User: The target is a Stage 0 sporulation protein A homolog from Bacillota, possibly just one domain: MNINEMTVLICDDSMFARKKLSMSISGFGVKAVYEAADGEEAVSKYKEFKPDVVFMDIIMPKVTGIEALKQIIAEDPDAKVIMASSVGTQSHLKDALKSGAVDFLQKPIADNDALNVLENVAKGVL

The starting binder is this nanobody: DVQLVESGGGLVQPGGSLRLSCAASESLLEFLPLAWYRQGPGEQRELVAVINPGGSTKYADSVKGRFTISRDNAKNMVYLLMSNLRPEDTAVYYCNRPVQNPWGQGTQVTVSS

Predicted complex (target, then binder):
Amino acid sequence: MNINEMTVLICDDSMFARKKLSMSISGFGVKAVYEAADGEEAVSKYKEFKPDVVFMDIIMPKVTGIEALKQIIAEDPDAKVIMASSVGTQSHLKDALKSGAVDFLQKPIADNDALNVLENVAKGVL
Amino acid sequence: DVQLVESGGGLVQPGGSLRLSCAASESLLEFLPLAWYRQGPGEQRELVAVINPGGSTKYADSVKGRFTISRDNAKNMVYLLMSNLRPEDTAVYYCNRPVQNPWGQGTQVTVSS
Repeated sequence: MNINEMTVLICDDSMFARKKLSMSISGFGVKAVYEAADGEEAVSKYKEFKPDVVFMDIIMPKVTGIEALKQIIAEDPDAKVIMASSVGTQSHLKDALKSGAVDFLQKPIADNDALNVLENVAKGVL
Repeated sequence: DVQLVESGGGLVQPGGSLRLSCAASESLLEFLPLAWYRQGPGEQRELVAVINPGGSTKYADSVKGRFTISRDNAKNMVYLLMSNLRPEDTAVYYCNRPVQNPWGQGTQVTVSS
């Protein structure tokens, strides 16, 4: 598939980080970008929109990113979830990967890394 | 950071076989997608093969049926078995994560009569 056919969900409780990544991803020319500010919203939006790629922060209020990941994978085993990790969340990466996350990126997510993820999903590499 | 070291390259005749190895420094390897890439003389680096944690694989059309990517999680190793080699397979081969990671030195494969 092409990047302009892709839809992306960005899940981060930081409005600044979420909007910054959303702007970058929109700038790559994707079909749509959806946002979630907590894990409960992330699961709801995944079910509604079935995005091609999810960027998921590990720590979020209400439902954590790892719990949201588990619910999304249970609904769709083929979901492409990339975890967003910070220095304080590295201990959770193994659990996320075991739970079905495709891979992880260090926050703040650089534009080049986000684009590389989208390109690899579009090519079927991920 | 996951450190990845390529080895096993060499000079081989057309039609020959060679097995490349990729050694990882971390036990997280079994949970990560890994890929082989190659860069021929004057060419851009291109994807050759990928193996995902569940064992699913994908290959470039130019190598399908000739190359096999595999994984040994107990040894933290990924392999590329190359069969029926052709001169156009001549390149430096790199092992890396599809989600950006620093590139290693690679391992040179030369297919020449």

How does it sit?

Model: Structures and binding effects here are all evaluated by computer, not measured. Numbering runs sequentially along each chain, without an antibody scheme.

In CDR1, Leu28, Phe31 and Leu32 cover a patch formed by target Lys94, Leu97, Lys98 and Phe104, while Pro33 meets target Asp103 and Leu126. Framework Leu47 and CDR2 Val50 rest on target Val125, and CDR2 Lys58 hydrogen-bonds to the target's Lys123 backbone.

In CDR3, Arg97 forms a salt bridge with target Asp103 and a hydrogen bond to the target's Phe104 backbone. Pro98's backbone bonds to target Asn116 and Asn120, and Val99 lies against target Asp103, Leu105 and Val117. This is our initial working design.

User: What does S27E + P98Q + Q100Y do?

Model: It is predicted to bind more weakly. Binder Ser27 and Gln100 only graze the target beforehand, whereas Pro98 also leans on target Leu126. Polar glutamine may suit that greasy neighbour poorly, but the design has no reliable pose, and the mutations cannot be separated.

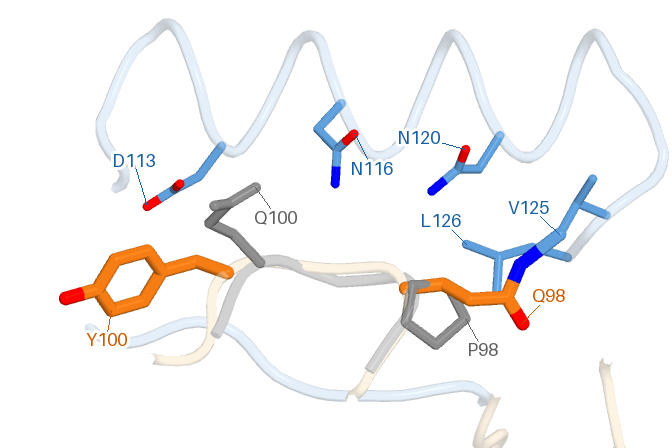
P98Q and Q100Y near target Asp113, Asn116, Asn120 and Leu126, with old side chains gray, new ones orange and target residues blue. These views use one predicted model apiece and draw its polar contacts as dashes; some don't hold up in repeat predictions, and the text doesn't count them.

User: And F31I + R97Y?

Model: The modelled interface deteriorates, and the binder's placement becomes uncertain. Isoleucine removes the ring lying across target Lys94, Leu97 and Lys98, and tyrosine cannot form a salt bridge with target Asp103. Either loss could be responsible.

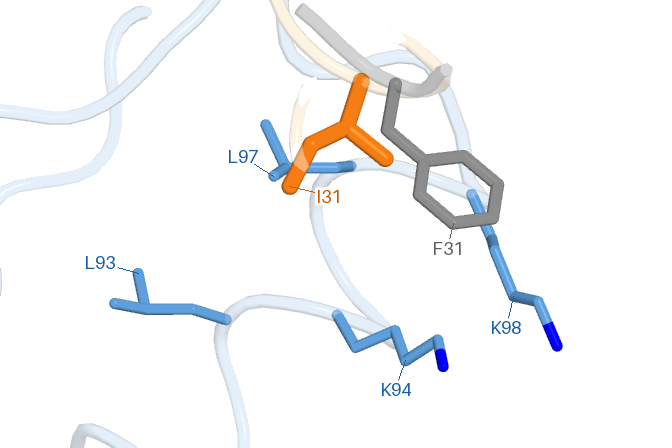
F31I overlaid on the earlier pose, beside target Lys94, Leu97 and Lys98.

User: What about R97V + V99R + Q100T?

Model: The predicted effect is strongly negative, with no dependable pose. Target Asp103 loses its partner Arg97, and a long, charged side chain replaces binder Val99 beside hydrophobic target Leu105 and Val117. Both are plausible costs.

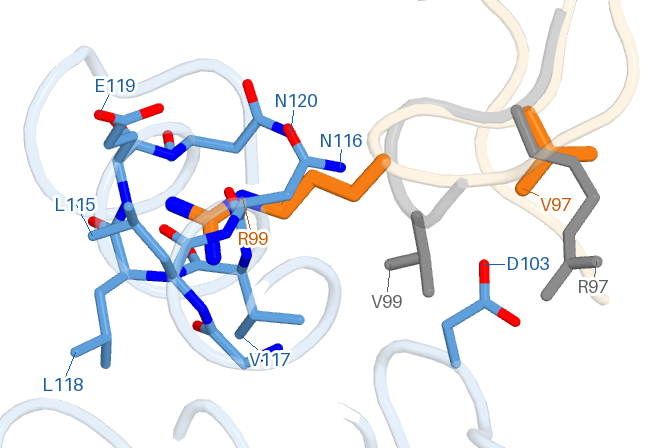
V99R and R97V overlaid on the earlier pose, near target Asp103, Asn116, Val117 and Asn120.

User: How does S56T + Q100R + P102I fare?

Model: It is predicted to bind more tightly and becomes the working design. Binder positions 56 and 102 have no lasting contact before or after. Position 100 shifts from brushing target Asp113 and Asn116 to brushing target Phe104 and Leu105. Binder Leu28 reaches target Leu97 and Val99 gains a backbone bond to target Asn116, but Arg97 lets go of target Phe104. These mixed changes do not clearly explain the gain.

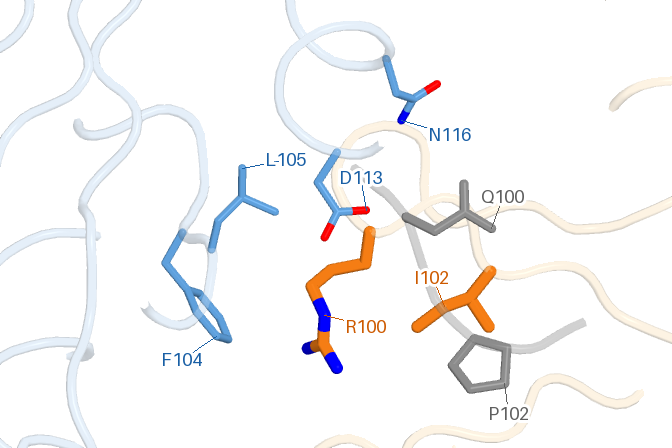
Q100R and P102I with target Phe104, Leu105, Asp113 and Asn116.

User: What happens with L32R in CDR1?

Model: Predicted binding is about the same, so the working design stands. Arginine gives up leucine's contact with target Leu97, meets target Phe104 and forms a salt bridge with target Asp103. Binder Leu28 loses its packing too, so the new charge pairing may merely offset lost hydrophobic contact.

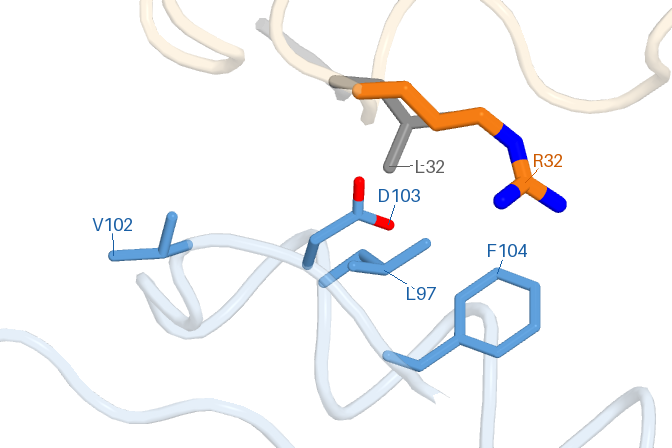
L32R among target Leu97, Val102, Asp103 and Phe104.

User: And P98R + R100Y?

Model: This pair is predicted to destabilize the complex severely, and no trustworthy pose emerges. Binder Arg100 has little contact to lose, while Pro98 rests against target Val125. A charge beside that nonpolar residue is a suspect, though this design alone cannot establish it.

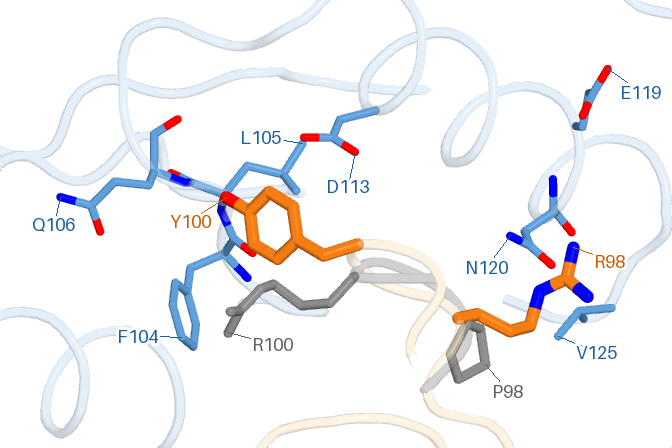
P98R and R100Y overlaid on the earlier pose, near target Phe104, Leu105, Asn120 and Val125.

User: What does K58I do in CDR2?

Model: The modelled interface is essentially unchanged, and the mutation is not kept. Lysine hydrogen-bonds to the backbone of target Lys123 and Gly124, whereas isoleucine just skims target Gly124 and Val125. Those bonds appear dispensable, perhaps because water can replace them.

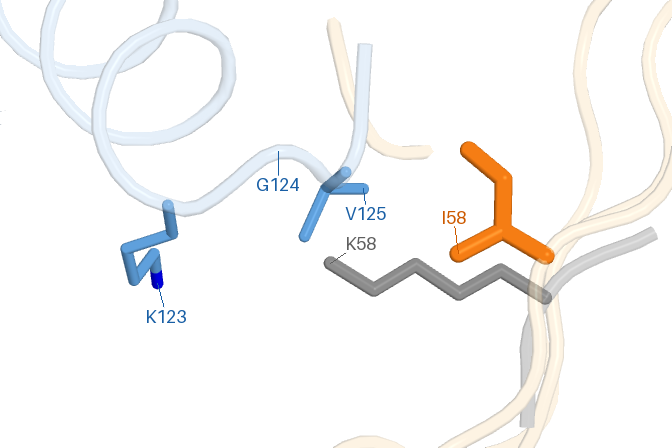
K58I beside target Lys123, Gly124 and Val125.

User: How about K58R + P98I?

Model: The predicted effect is neutral, so neither carries forward. Binder Arg58 still bonds to the target's Gly124 backbone. Binder Ile98 preserves the backbone bonds to target Asn116 and Asn120 and extends its packing from target Val125 to Asn120 and Leu126. Meanwhile binder Pro33 and Val99 lose target Leu126, so contact may simply be redistributed.

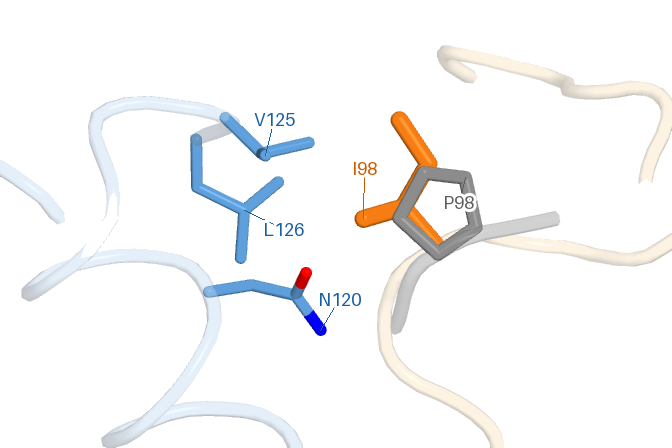
P98I against target Asn120, Val125 and Leu126.

User: What comes of F31T + V99L?

Model: The design is predicted to bind more weakly. The smaller Thr31 keeps target Lys94 and Leu97 but misses Lys98. Binder Leu99 touches target Val117 and Asn120, yet loses target Leu105 and the backbone bond to target Asn116. Binder Arg97's salt bridge also breaks, and Lys58 comes near the like-charged target Lys80. Either mutation could be unsettling the fit.

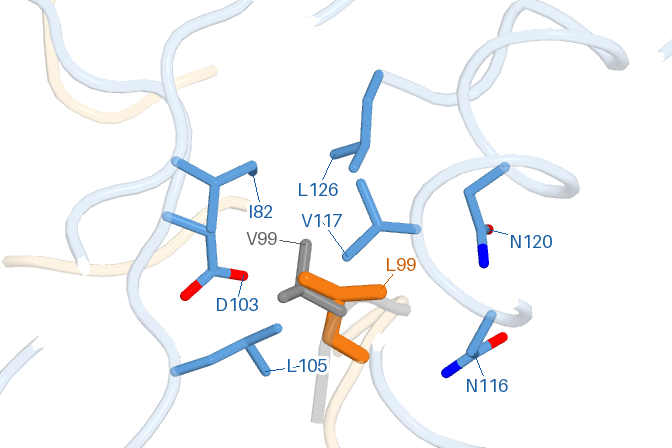
V99L among target Asp103, Leu105, Asn116, Val117 and Leu126.

User: And R100Y alone?

Model: Predicted binding hardly moves, and Arg100 stays. Tyrosine turns a glancing contact with target Phe104 and Leu105 into real packing and bonds to the target's Gln106 backbone, to no net benefit. Its neutrality points to P98R as the main problem in the earlier pair.

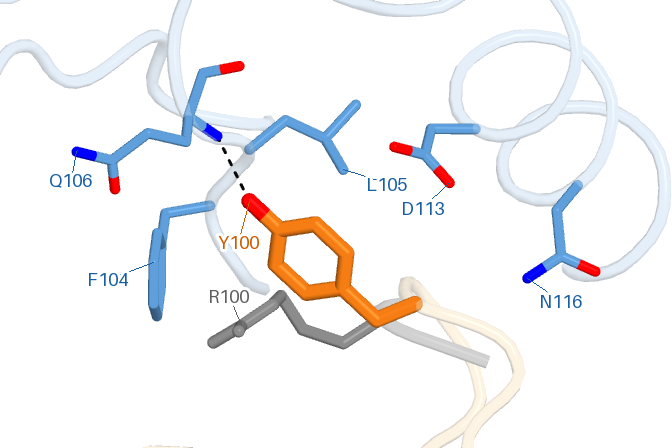
R100Y with target Phe104, Leu105, Gln106 and Asp113.

User: What about K58E?

Model: The modelled interface deteriorates, leaving no settled pose. Since isoleucine is tolerated here, losing lysine's hydrogen bonds is probably not the cause. More likely, glutamate's negative charge sits badly near the backbone carbonyls of target Lys123 and Gly124.

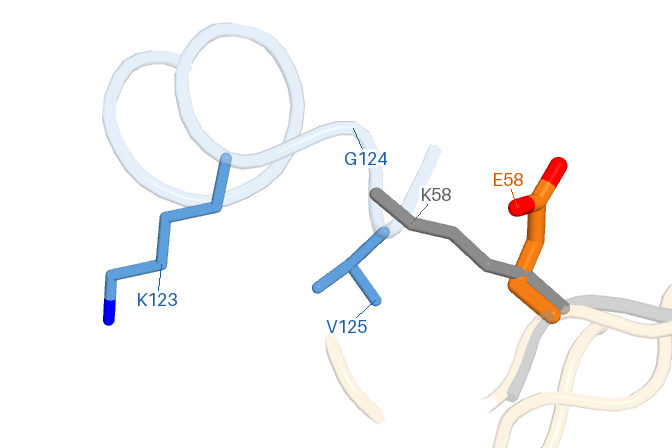
K58E near target Lys123, Gly124 and Val125.

User: How does R97I + V99Q + R100F turn out?

Model: It is predicted to bind far more weakly and cannot be placed with confidence. Isoleucine removes the charge paired with target Asp103, and glutamine puts a polar group where valine meets target Leu105 and Leu126. With tyrosine tolerated at binder position 100, phenylalanine seems the least likely cause.

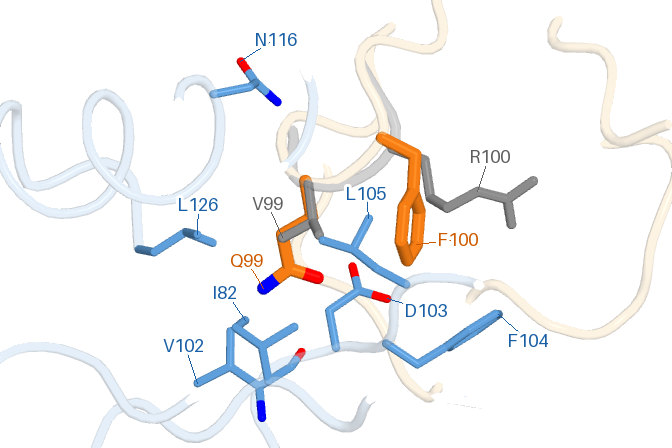
V99Q and R100F overlaid on the earlier pose, near target Asp103, Phe104, Leu105 and Leu126.

User: What does N101S do in CDR3?

Model: It is predicted to stabilize the complex greatly, and this becomes the working design. Asparagine lies against target Asn116. Serine instead meets target Asn112 and hydrogen-bonds to target Asp113 through both its backbone and its hydroxyl.

The small side chain seems to let the loop settle against this helix. Binder Arg97 regains target Phe104, and Arg100 now has a salt bridge with target Asp113 and a backbone bond to target Asn116, although Val99 loses its own bond there.

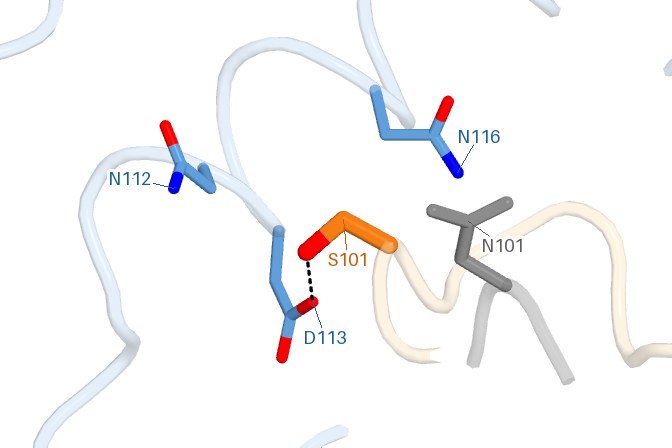
N101S beside target Asn112, Asp113 and Asn116.

User: And P33I in CDR1?

Model: The predicted effect is negligible, so proline stays. Isoleucine keeps target Leu126 but loses target Asp103. Nearby, binder Leu28 gains target Leu97 while Leu32 loses target Phe104, apparently an even exchange.

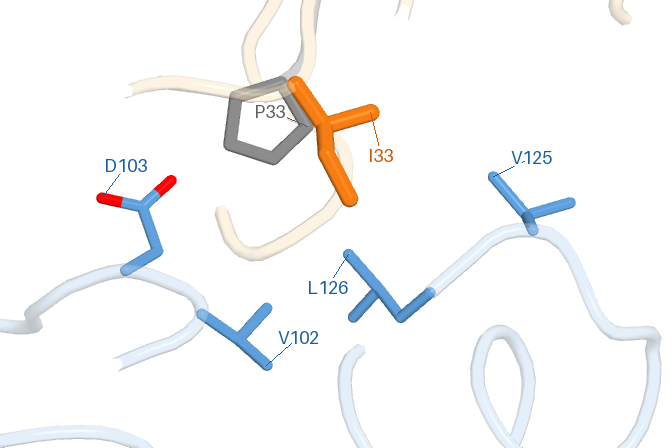
P33I with target Val102, Asp103, Val125 and Leu126.

User: What happens with P98K?

Model: The modelled interface deteriorates sharply. Lysine retains proline's backbone bonds and its packing against target Val125 and Leu126, even adding a bond to the target's Val125 backbone. Binder Pro33 loses target Leu126 and Lys58 loses target Gly124, but the contacts alone hardly explain the drop. Burying a charge among hydrophobic residues may be the cost, which also fits P98R.

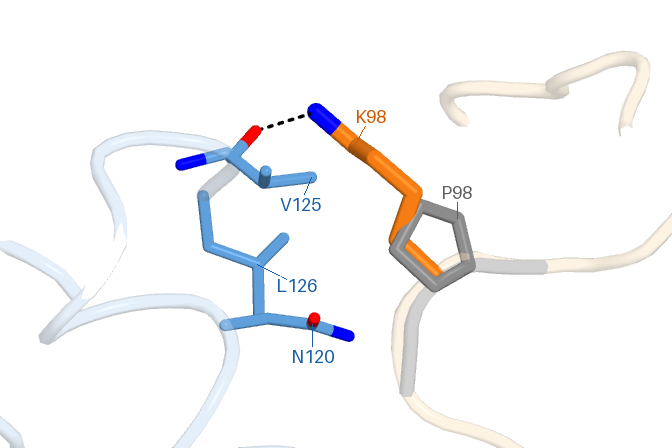
P98K against target Asn120, Val125 and Leu126.

User: How about S101D?

Model: It is predicted to destabilize the complex substantially. Serine's contacts with target Asn112 and Asp113 vanish, leaving aspartate only grazing target Asn116, and binder Arg97 again loses target Phe104. A hydrogen-bond donor has become a negative charge that target Asp113 probably repels.

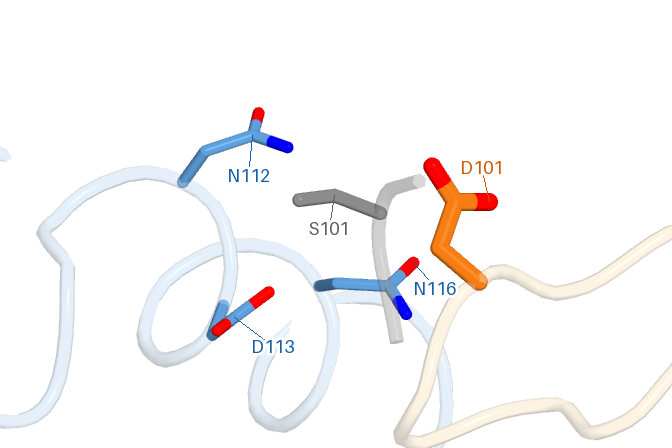
S101D near target Asn112, Asp113 and Asn116.

User: And V99Y + R100W?

Model: Binding is predicted to be much weaker, with no convincing pose. Tyrosine may be too large for valine's place among target Asp103, Leu105 and Val117, and tryptophan cannot keep arginine's salt bridge with target Asp113. Their separate effects are unknown.

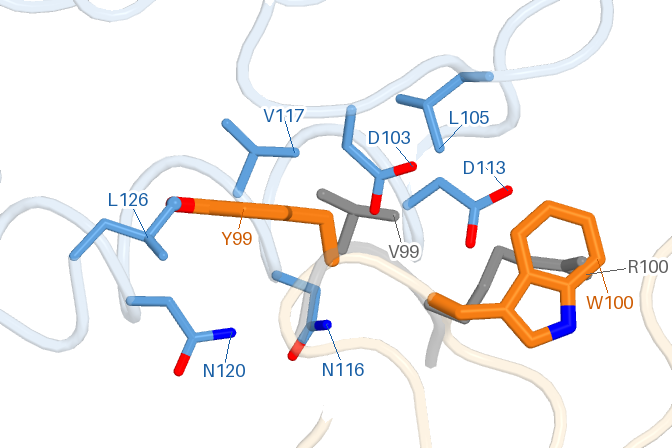
V99Y and R100W overlaid on the earlier pose, near target Leu105, Asp113, Asn116 and Val117.

User: What does R100T + S101T + I102P do?

Model: The predicted effect is negative. The backbone bonds from binder positions 100 and 101 survive, but the salt bridge and hydroxyl bond to target Asp113 are lost, as is the packing against target Asn112. Binder position 102 stays out of contact. A looser hold on that aspartate is a likely explanation, though no single mutation can be blamed.

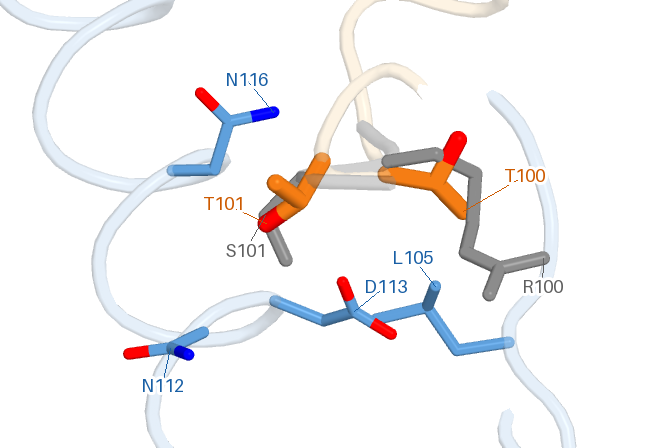
S101T and R100T with target Leu105, Asn112, Asp113 and Asn116.

User: And P53S + P98L?

Model: The modelled interface improves, and both mutations join the working design. Binder position 53, in CDR2, makes no stable contact either way. Binder Leu98 keeps the backbone bonds to target Asn116 and Asn120 and the packing against target Val125 and Leu126, while Pro33 gains target Val102. Leucine may fill this hydrophobic spot better than proline, but its contribution is not isolated.

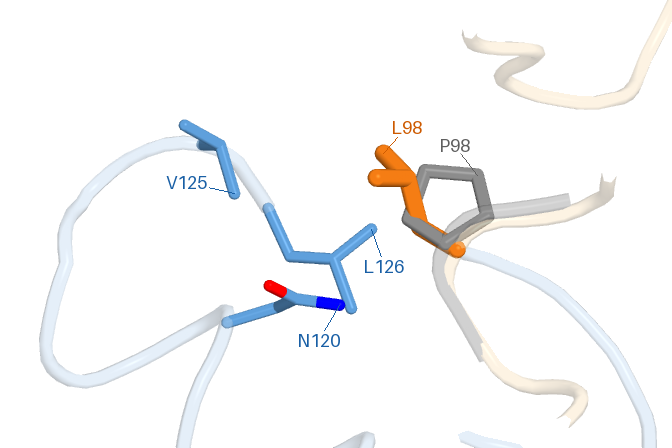
P98L against target Asn120, Val125 and Leu126.

User: Which design is best overall?

Model: That one, carrying P53S + S56T + P98L + Q100R + N101S + P102I. It has a confidently modelled interface and is predicted to bind far more tightly than the start.

Its sequence is: DVQLVESGGGLVQPGGSLRLSCAASESLLEFLPLAWYRQGPGEQRELVAVINSGGTTKYADSVKGRFTISRDNAKNMVYLLMSNLRPEDTAVYYCNRLVRSIWGQGTQVTVSS

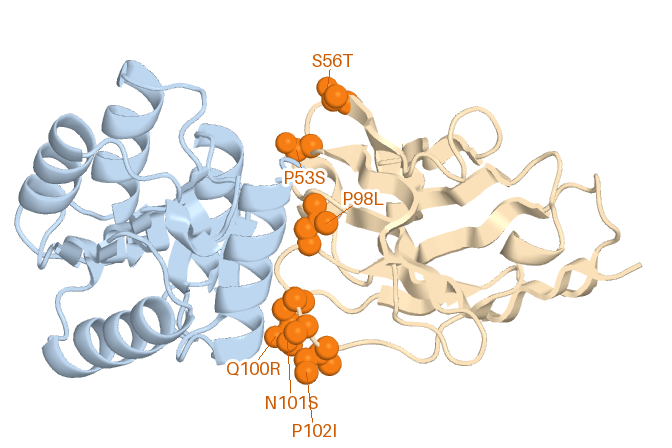
The whole final complex, with the target pale blue, the binder pale orange and side chains that differ from the start as orange spheres.

User: What does this target want from a binder?

Model: The predictions favor a CDR3 that bonds through its backbone to target Asp113, Asn116 and Asn120, with side chains matched to the surface beneath. The clearest preference is serine at binder position 101, small and able to donate a hydrogen bond to target Asp113. Arg100 pairs with the same aspartate, and position 98 suits a nonpolar residue such as leucine against target Val125 and Leu126.

They also favor keeping binder Arg97 opposite target Asp103, compact Val99 against target Leu105 and Val117, and Phe31 across target Lys94, Leu97 and Lys98, although these were only changed in combinations. Binder positions 32, 33 and 58 are more forgiving.

The changes to avoid in the binder are positive charge at 98, negative charge at 58 or 101, and probably larger or polar side chains at 99. Extra contacts do not by themselves improve predicted binding, so each side chain needs to suit the chemistry around it.